Reshaping a nanobody against a TipAS antibiotic-recognition domain

A proline in one of the target's helices lies at the heart of this site, with several side chains of the starting nanobody gathered around its ring. The target is a TipAS antibiotic-recognition domain-containing protein from Actinomycetes. All structures and binding outcomes here are computed rather than measured.

Target sequence: MDEVSLYLDLVERVLREDPQQREGQAHMNALQRQWPDLAKQIAGTDLDPFSLDHRLPVYLAWVERQLGSSGSPADR

Starting nanobody, numbered sequentially along its chain: QVQLVESGGGLVQAGGSLRLSCAASGFTISENPAGWYRQAPGKQRELVAAIFIRGFTKYADFVKGRFTISRGNAKNTVYLQMNSLSVEDTAVYYCATWELDDDTPSFLEYWGQGTQVTVSS

The two are predicted to dock like this:
Amino acid sequence: MDEVSLYLDLVERVLREDPQQREGQAHMNALQRQWPDLAKQIAGTDLDPFSLDHRLPVYLAWVERQLGSSGSPADR
Amino acid sequence: QVQLVESGGGLVQAGGSLRLSCAASGFTISENPAGWYRQAPGKQRELVAAIFIRGFTKYADFVKGRFTISRGNAKNTVYLQMNSLSVEDTAVYYCATWELDDDTPSFLEYWGQGTQVTVSS
Repeated sequence: MDEVSLYLDLVERVLREDPQQREGQAHMNALQRQWPDLAKQIAGTDLDPFSLDHRLPVYLAWVERQLGSSGSPADR
Repeated sequence: QVQLVESGGGLVQAGGSLRLSCAASGFTISENPAGWYRQAPGKQRELVAAIFIRGFTKYADFVKGRFTISRGNAKNTVYLQMNSLSVEDTAVYYCATWELDDDTPSFLEYWGQGTQVTVSS
């Protein structure tokens, strides 16, 4: 299972738990839940989409780099 | 020098289609994320669609399956196919891309000048 796909499934679950939250909030809450070290790296930075949903594309590009480069096919 | 140039906007009747193009120079669009945003008069710029390095896409809720983002890597271009247009889609459409820093959680952001889309009833 692709880690990015698993993350996006978690984001949907977080949104269902609190439908009033902004999409960017759900993304950071999901990241904090599943990969707290990654969330710590970007909280409060320009990549942090928590208050800025328009930041989501560059945030997701960063997440894609962190998770999609697992190297499973070539990793050991 | 990075440049993004949007084209393909214009006047179209409701229900019609347009294809927007964003041609990049000084930058390899296929190695970076890209997105389309729009801004109507008096409103904040809002995301329409984004495409990522591995081809994964994201659309705003208001798109409702009507628009498709894609790449023409041989032409270093990102497209937005817009179908079933309505008056609410009238806006200036902007292309954007981001260059992620290799070492820090930071990025450079690049924007085009925009192309006007006007939908008449």

The proline is target P57, met by binder L47, A50, F52 and W98. Further along the helix, binder P33 in CDR1 rests on target A61, the CDR2 backbone hydrogen-bonds to target E64, and L100 in CDR3 lies against target A61, W62 and R65. Each trial edits the binder and is compared with the best design so far, called the template.

Trial 1 makes P33K, L100D and D102L, and predicted binding goes down sharply. No reliable pose emerges. Binder P33 and L100 both cover the methyl group of target A61 in the template, so placing charges there is a plausible cause, though no single edit can be blamed.

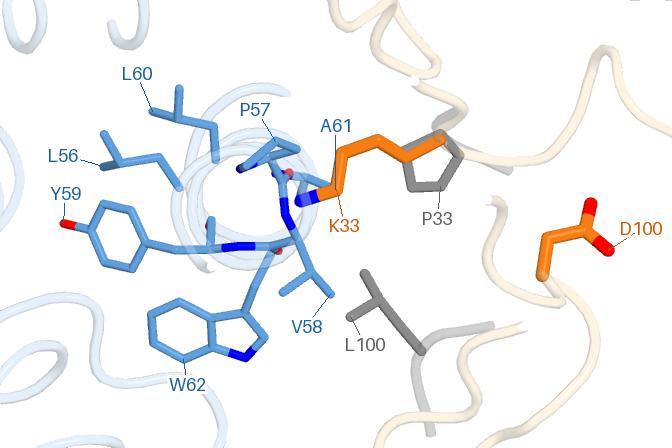
L100D and P33K overlaid on the template's pose near target A61 and W62, with old side chains gray, new ones orange and target residues blue. Each close-up shows one of several predicted models, with close polar atoms joined by dashes; the text counts only contacts that most of the models share.

Trial 2, with F52Y and D103P, impairs predicted binding. Binder F52 lies against target P57, L60 and A61, while binder D103 has no lasting contact. The variant cannot be placed with confidence, so its contacts offer no explanation.

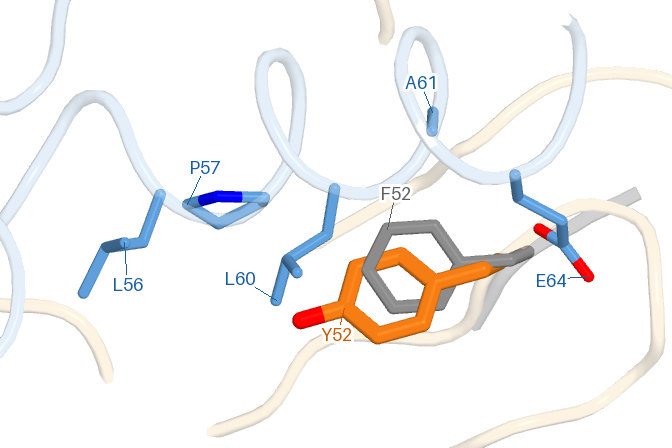
F52Y beside target P57, L60 and A61.

Under R54S and K58L in trial 3, predicted affinity holds about steady, and the template is unchanged. Serine gives up target G68 but keeps the backbone hydrogen bond to target E64 and adds another through its hydroxyl. Leucine loses the lysine's salt bridge to target E23 and only grazes the surface. Gains and losses may roughly cancel.

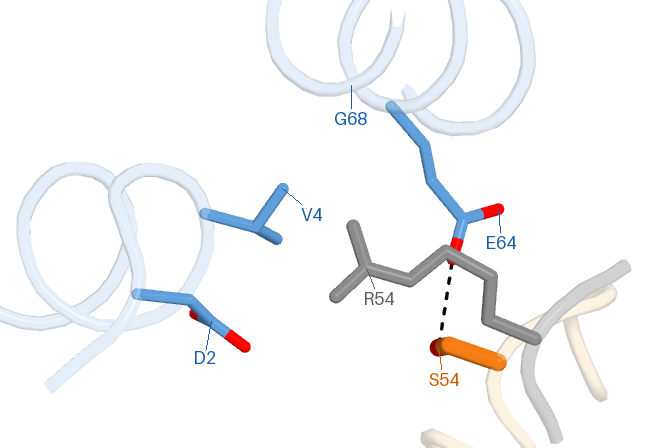
R54S near target E64 and G68.

The effect of P33F, F56M and L100K in trial 4 is that predicted binding gets much weaker. The original side chains touch target A61, L8, W62 and R65, and the variant finds no dependable pose. A lysine near target R65 may be repelled, and a phenyl ring may crowd the space the proline fills.

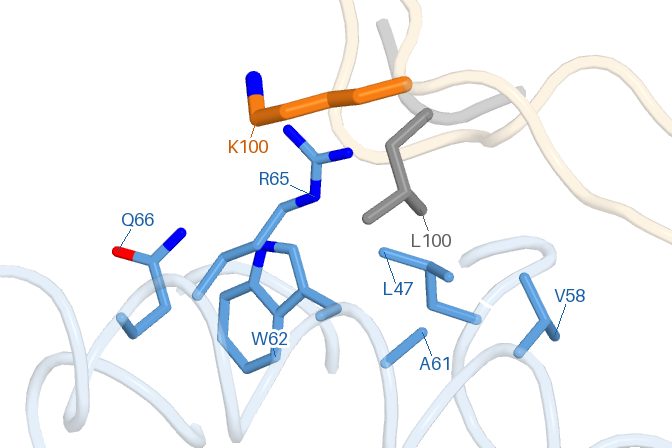
L100K near target A61, W62 and R65.

With F52Y, W98G and L100D in trial 5, the complex is predicted to form far less readily, and its geometry is uncertain. Glycine removes the ring covering target P57 and V58, while aspartate replaces a hydrophobic contact with a charge. Together they probably strip much of the nonpolar face from CDR3.

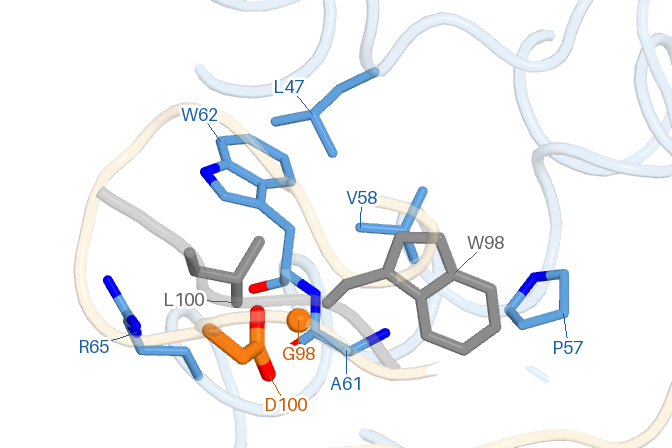
L100D and W98G overlaid on the template's pose near target P57, V58 and W62.

After P105S, S106R and F107L in trial 6, predicted binding is far worse than the template's, with no trustworthy pose. In the template, binder P105 and S106 only brush the target, whereas F107 lies against target D46, L47, R55 and V58. Loss of that broad aromatic contact is a reasonable suspect, although removing the proline may also loosen the loop.

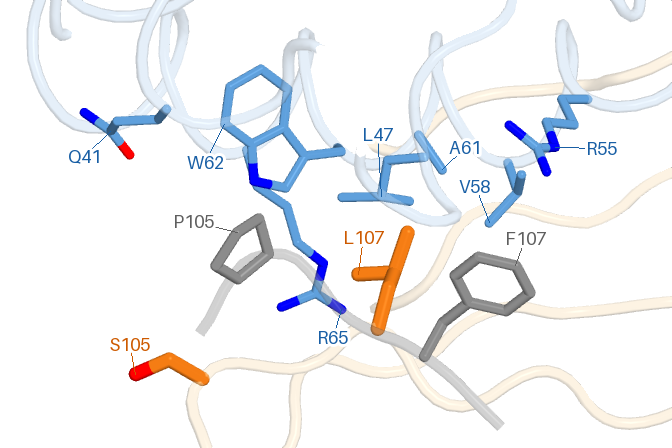
F107L and P105S near target L47, R55, V58 and W62.

Trial 7 makes F52R, F56H and D101G, and predicted binding goes down. Arginine forms a salt bridge with target E64 but leaves target P57 and A61, and histidine loses target L8. Glycine preserves the backbone bond to target R65. Binder I53 and R54 also lose their backbone bonds to target E64, suggesting that the new charge pair costs more than it returns.

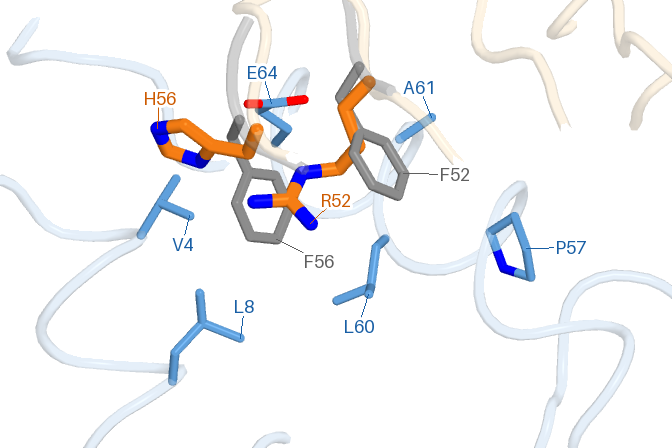
F52R and F56H near target L8, L60 and E64.

Trial 8, with F52Y, K58L and D102P, improves predicted binding and becomes the template. Tyrosine keeps the ring contacts and adds a hydrogen bond to the backbone of target P57. Leucine now settles against target L56, P57 and L60, while the new proline makes no steady contact. These gains appear to outweigh a lost hydrogen bond from binder Y37 to target H54 and lost packing by binder A50. Neither F52Y nor K58L brought a gain in its earlier combinations, so their value seems to depend on context.

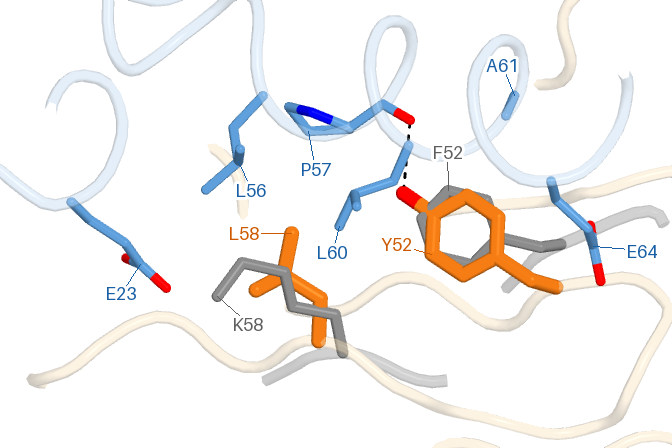
F52Y and K58L around target L56, P57 and L60.

Under Y52F and R54S in trial 9, predicted affinity goes down. The hydrogen bond to target P57 disappears, binder L58 slips off that proline, and serine lacks the arginine's packing against target V4, E64 and G68. Binder Y37 and A50 recover their contacts, apparently without compensating. The result fits a useful tyrosine hydroxyl but does not isolate it.

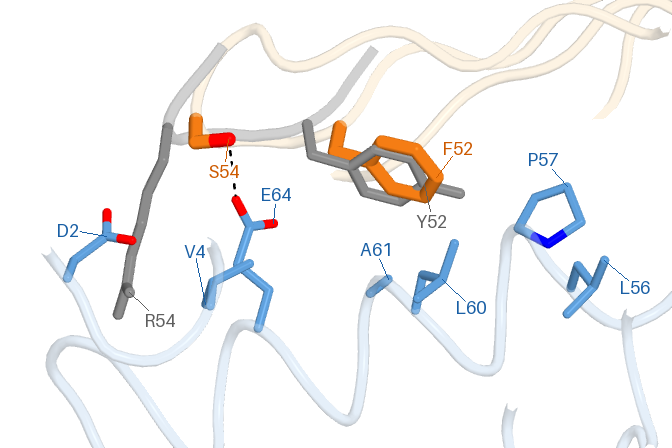
Y52F and R54S near target V4, P57 and E64.

The predicted effect of R54N, L58W and L100E in trial 10 is that binding gets much weaker, and no clear pose results. All three positions are packed against the target in the template. Asparagine may lack the reach, tryptophan may be too bulky, and glutamate may be costly to bury beside target A61 and W62.

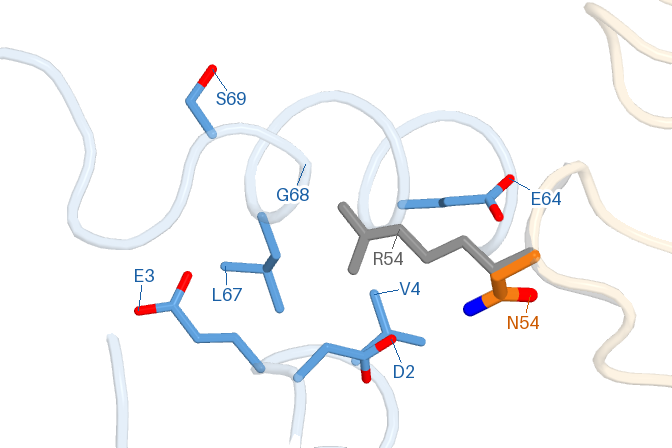
R54N overlaid on the template's pose near target V4, E64 and G68.

With L58D, L100Y and F107L in trial 11, the complex is expected to form far less readily. Without a reliable pose, only the old contacts offer clues. Aspartate would face the nonpolar target L56, P57 and L60, tyrosine would add bulk near target W62, and leucine would cover less of target L47 and V58.

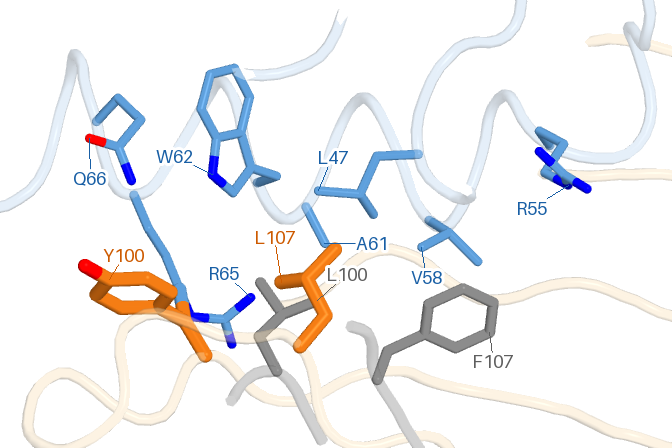
F107L and L100Y near target L47, V58 and W62.

After L100V and D103P in trial 12, predicted binding is far better than the template's, and both edits are carried forward. The smaller valine still meets target A61, W62 and R65. Binder P103 only skims the surface, but its neighbour P102 now lies against target W62, R65 and Q66. A shorter side chain and consecutive prolines may let a stiffer loop sit closer to the helix. The new packing thus comes from a residue that this trial leaves alone.

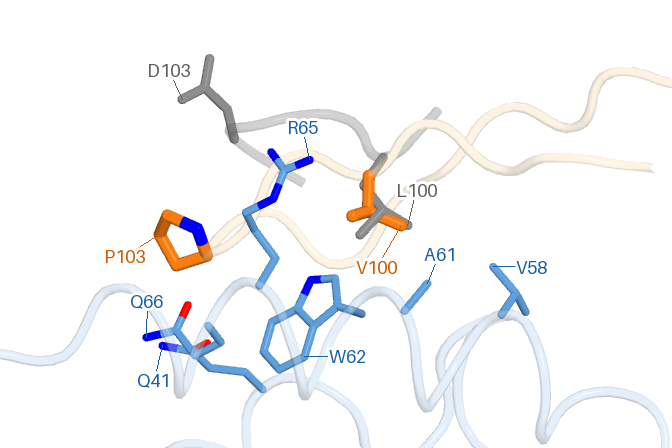
L100V and D103P near target W62, R65 and Q66.

Trial 13 makes P33A, I53V and R54S, and predicted binding goes down. Each side chain shrinks. Alanine scarcely reaches target A61, valine stops packing against target E64, and serine loses both target V4 and the salt bridge that arginine now makes with target D2. Binder L58 also loses its packing. The backbone bonds to target E64 survive, which suggests that they need side-chain support.

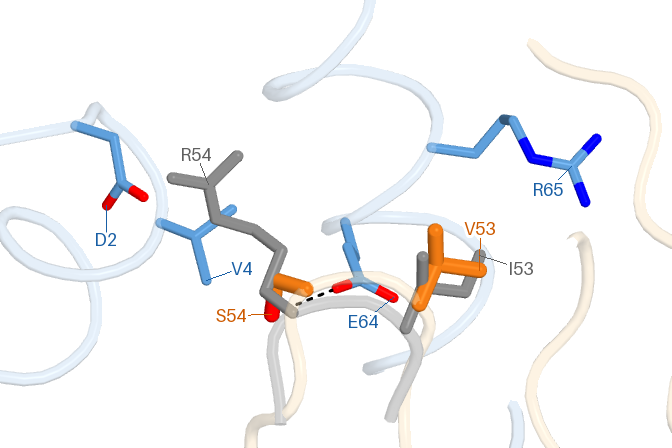
R54S and I53V near target D2, V4 and E64.

Trial 14, with R54N and L58W, greatly impairs predicted binding and leaves the pose unresolved. The pair recurs from trial 10 and fares badly even without a charge at binder position 100. Asparagine cannot keep the salt bridge to target D2, and tryptophan may not fit against target L56 and P57. Their shares remain unknown.

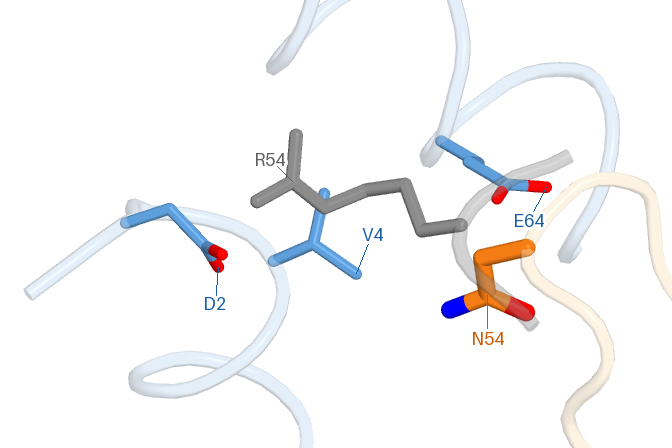
R54N near target D2, V4 and E64.

Under F56Y and T104S in trial 15, predicted affinity falls steeply. Tyrosine stays on target V4 and L8 and gains a hydrogen bond to target S5, but leaves target E64. Serine retains the backbone bond to target W62. These modest changes do not explain so large a loss.

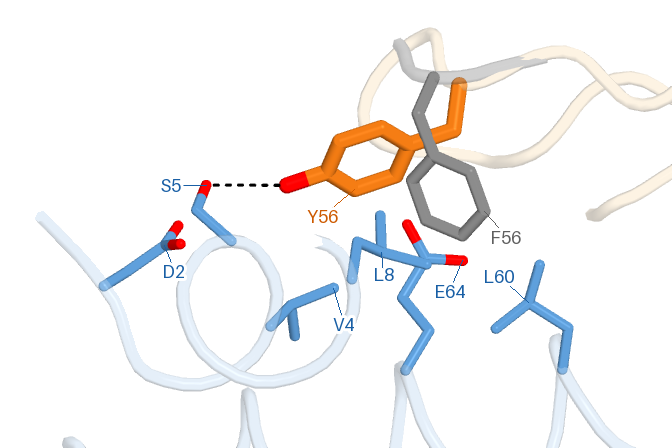
F56Y near target V4, S5 and L8.

The effect of I53N and L58Y in trial 16 is that modelled binding gets much weaker. Asparagine keeps the backbone bond to target E64 but loses the packing there. Tyrosine hydrogen-bonds to target E23 and stays on target L56 while abandoning target P57. A new polar contact again seems a poor exchange for close nonpolar fit.

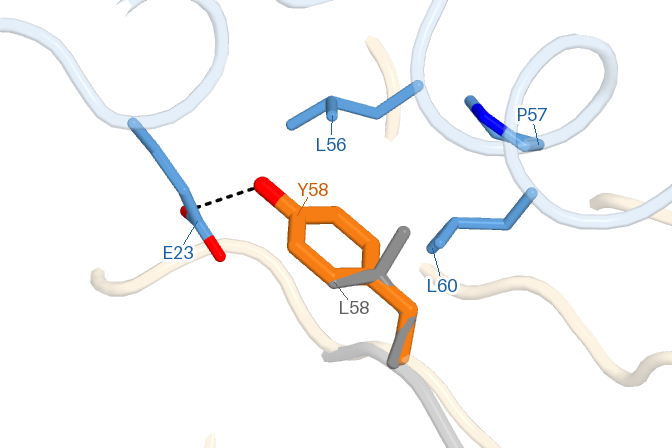
L58Y near target E23, L56 and P57.

With W98I and E109I in trial 17, the complex is predicted to form more readily, and both edits are kept. Binder I98 holds target P57 and V58, as tryptophan did, and also reaches target A61. Binder I109 meets target V58, where glutamate had no steady contact, and binder L58 regains target L60. The two branched side chains probably cover this nonpolar face more completely.

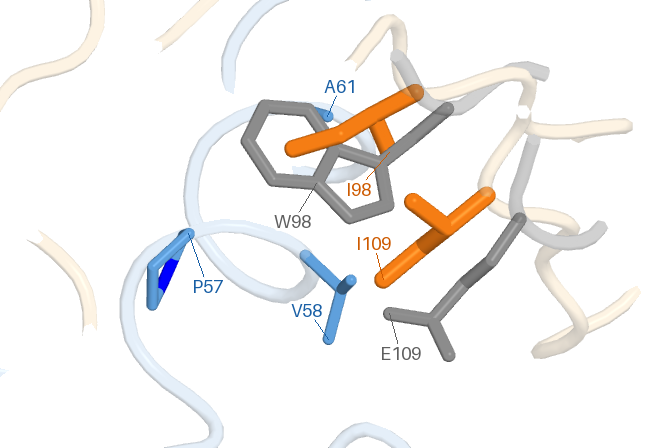
W98I and E109I beside target P57, V58 and A61.

This design is the best overall, with predicted binding far better than at the start and a confidently modelled interface. It carries F52Y, K58L, W98I, L100V, D102P, D103P and E109I.

Final sequence: QVQLVESGGGLVQAGGSLRLSCAASGFTISENPAGWYRQAPGKQRELVAAIYIRGFTLYADFVKGRFTISRGNAKNTVYLQMNSLSVEDTAVYYCATIEVDPPTPSFLIYWGQGTQVTVSS

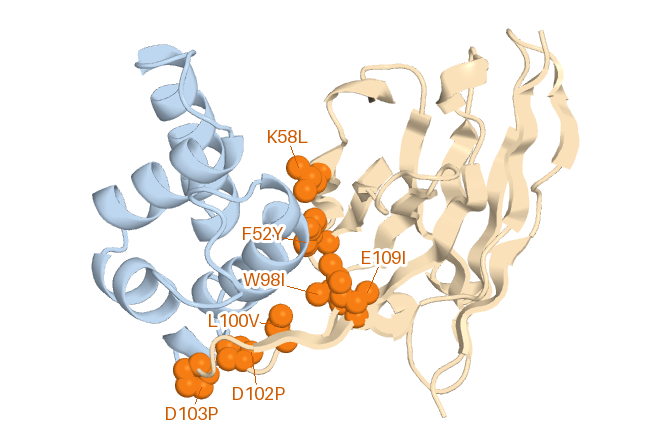
The whole final complex, with the target pale blue, the binder pale orange and side chains that differ from the start as orange spheres.

The predictions favor a binder that covers target L56, P57, V58, L60, A61 and W62 with closely fitting, mostly nonpolar side chains. On the binder, that means leucine at 58, isoleucines at 98 and 109, valine at 100, proline at 33 and phenylalanine at 107, with tyrosine at 52 to hydrogen-bond to the target backbone. Prolines at binder 102 and 103 appear to seat CDR3 against target W62, R65 and Q66. Around target E64, the predictions favor keeping binder I53, R54 and F56, which together supply backbone hydrogen bonds, packing and a salt bridge to target D2.

Because the edits come in groups, each of these preferences is an inference. On that evidence, the things to avoid in the binder are charge or a large ring at 100, an aromatic or acidic residue at 58, shorter side chains at 53, 54 and 107, and new polar contacts gained at the expense of existing packing.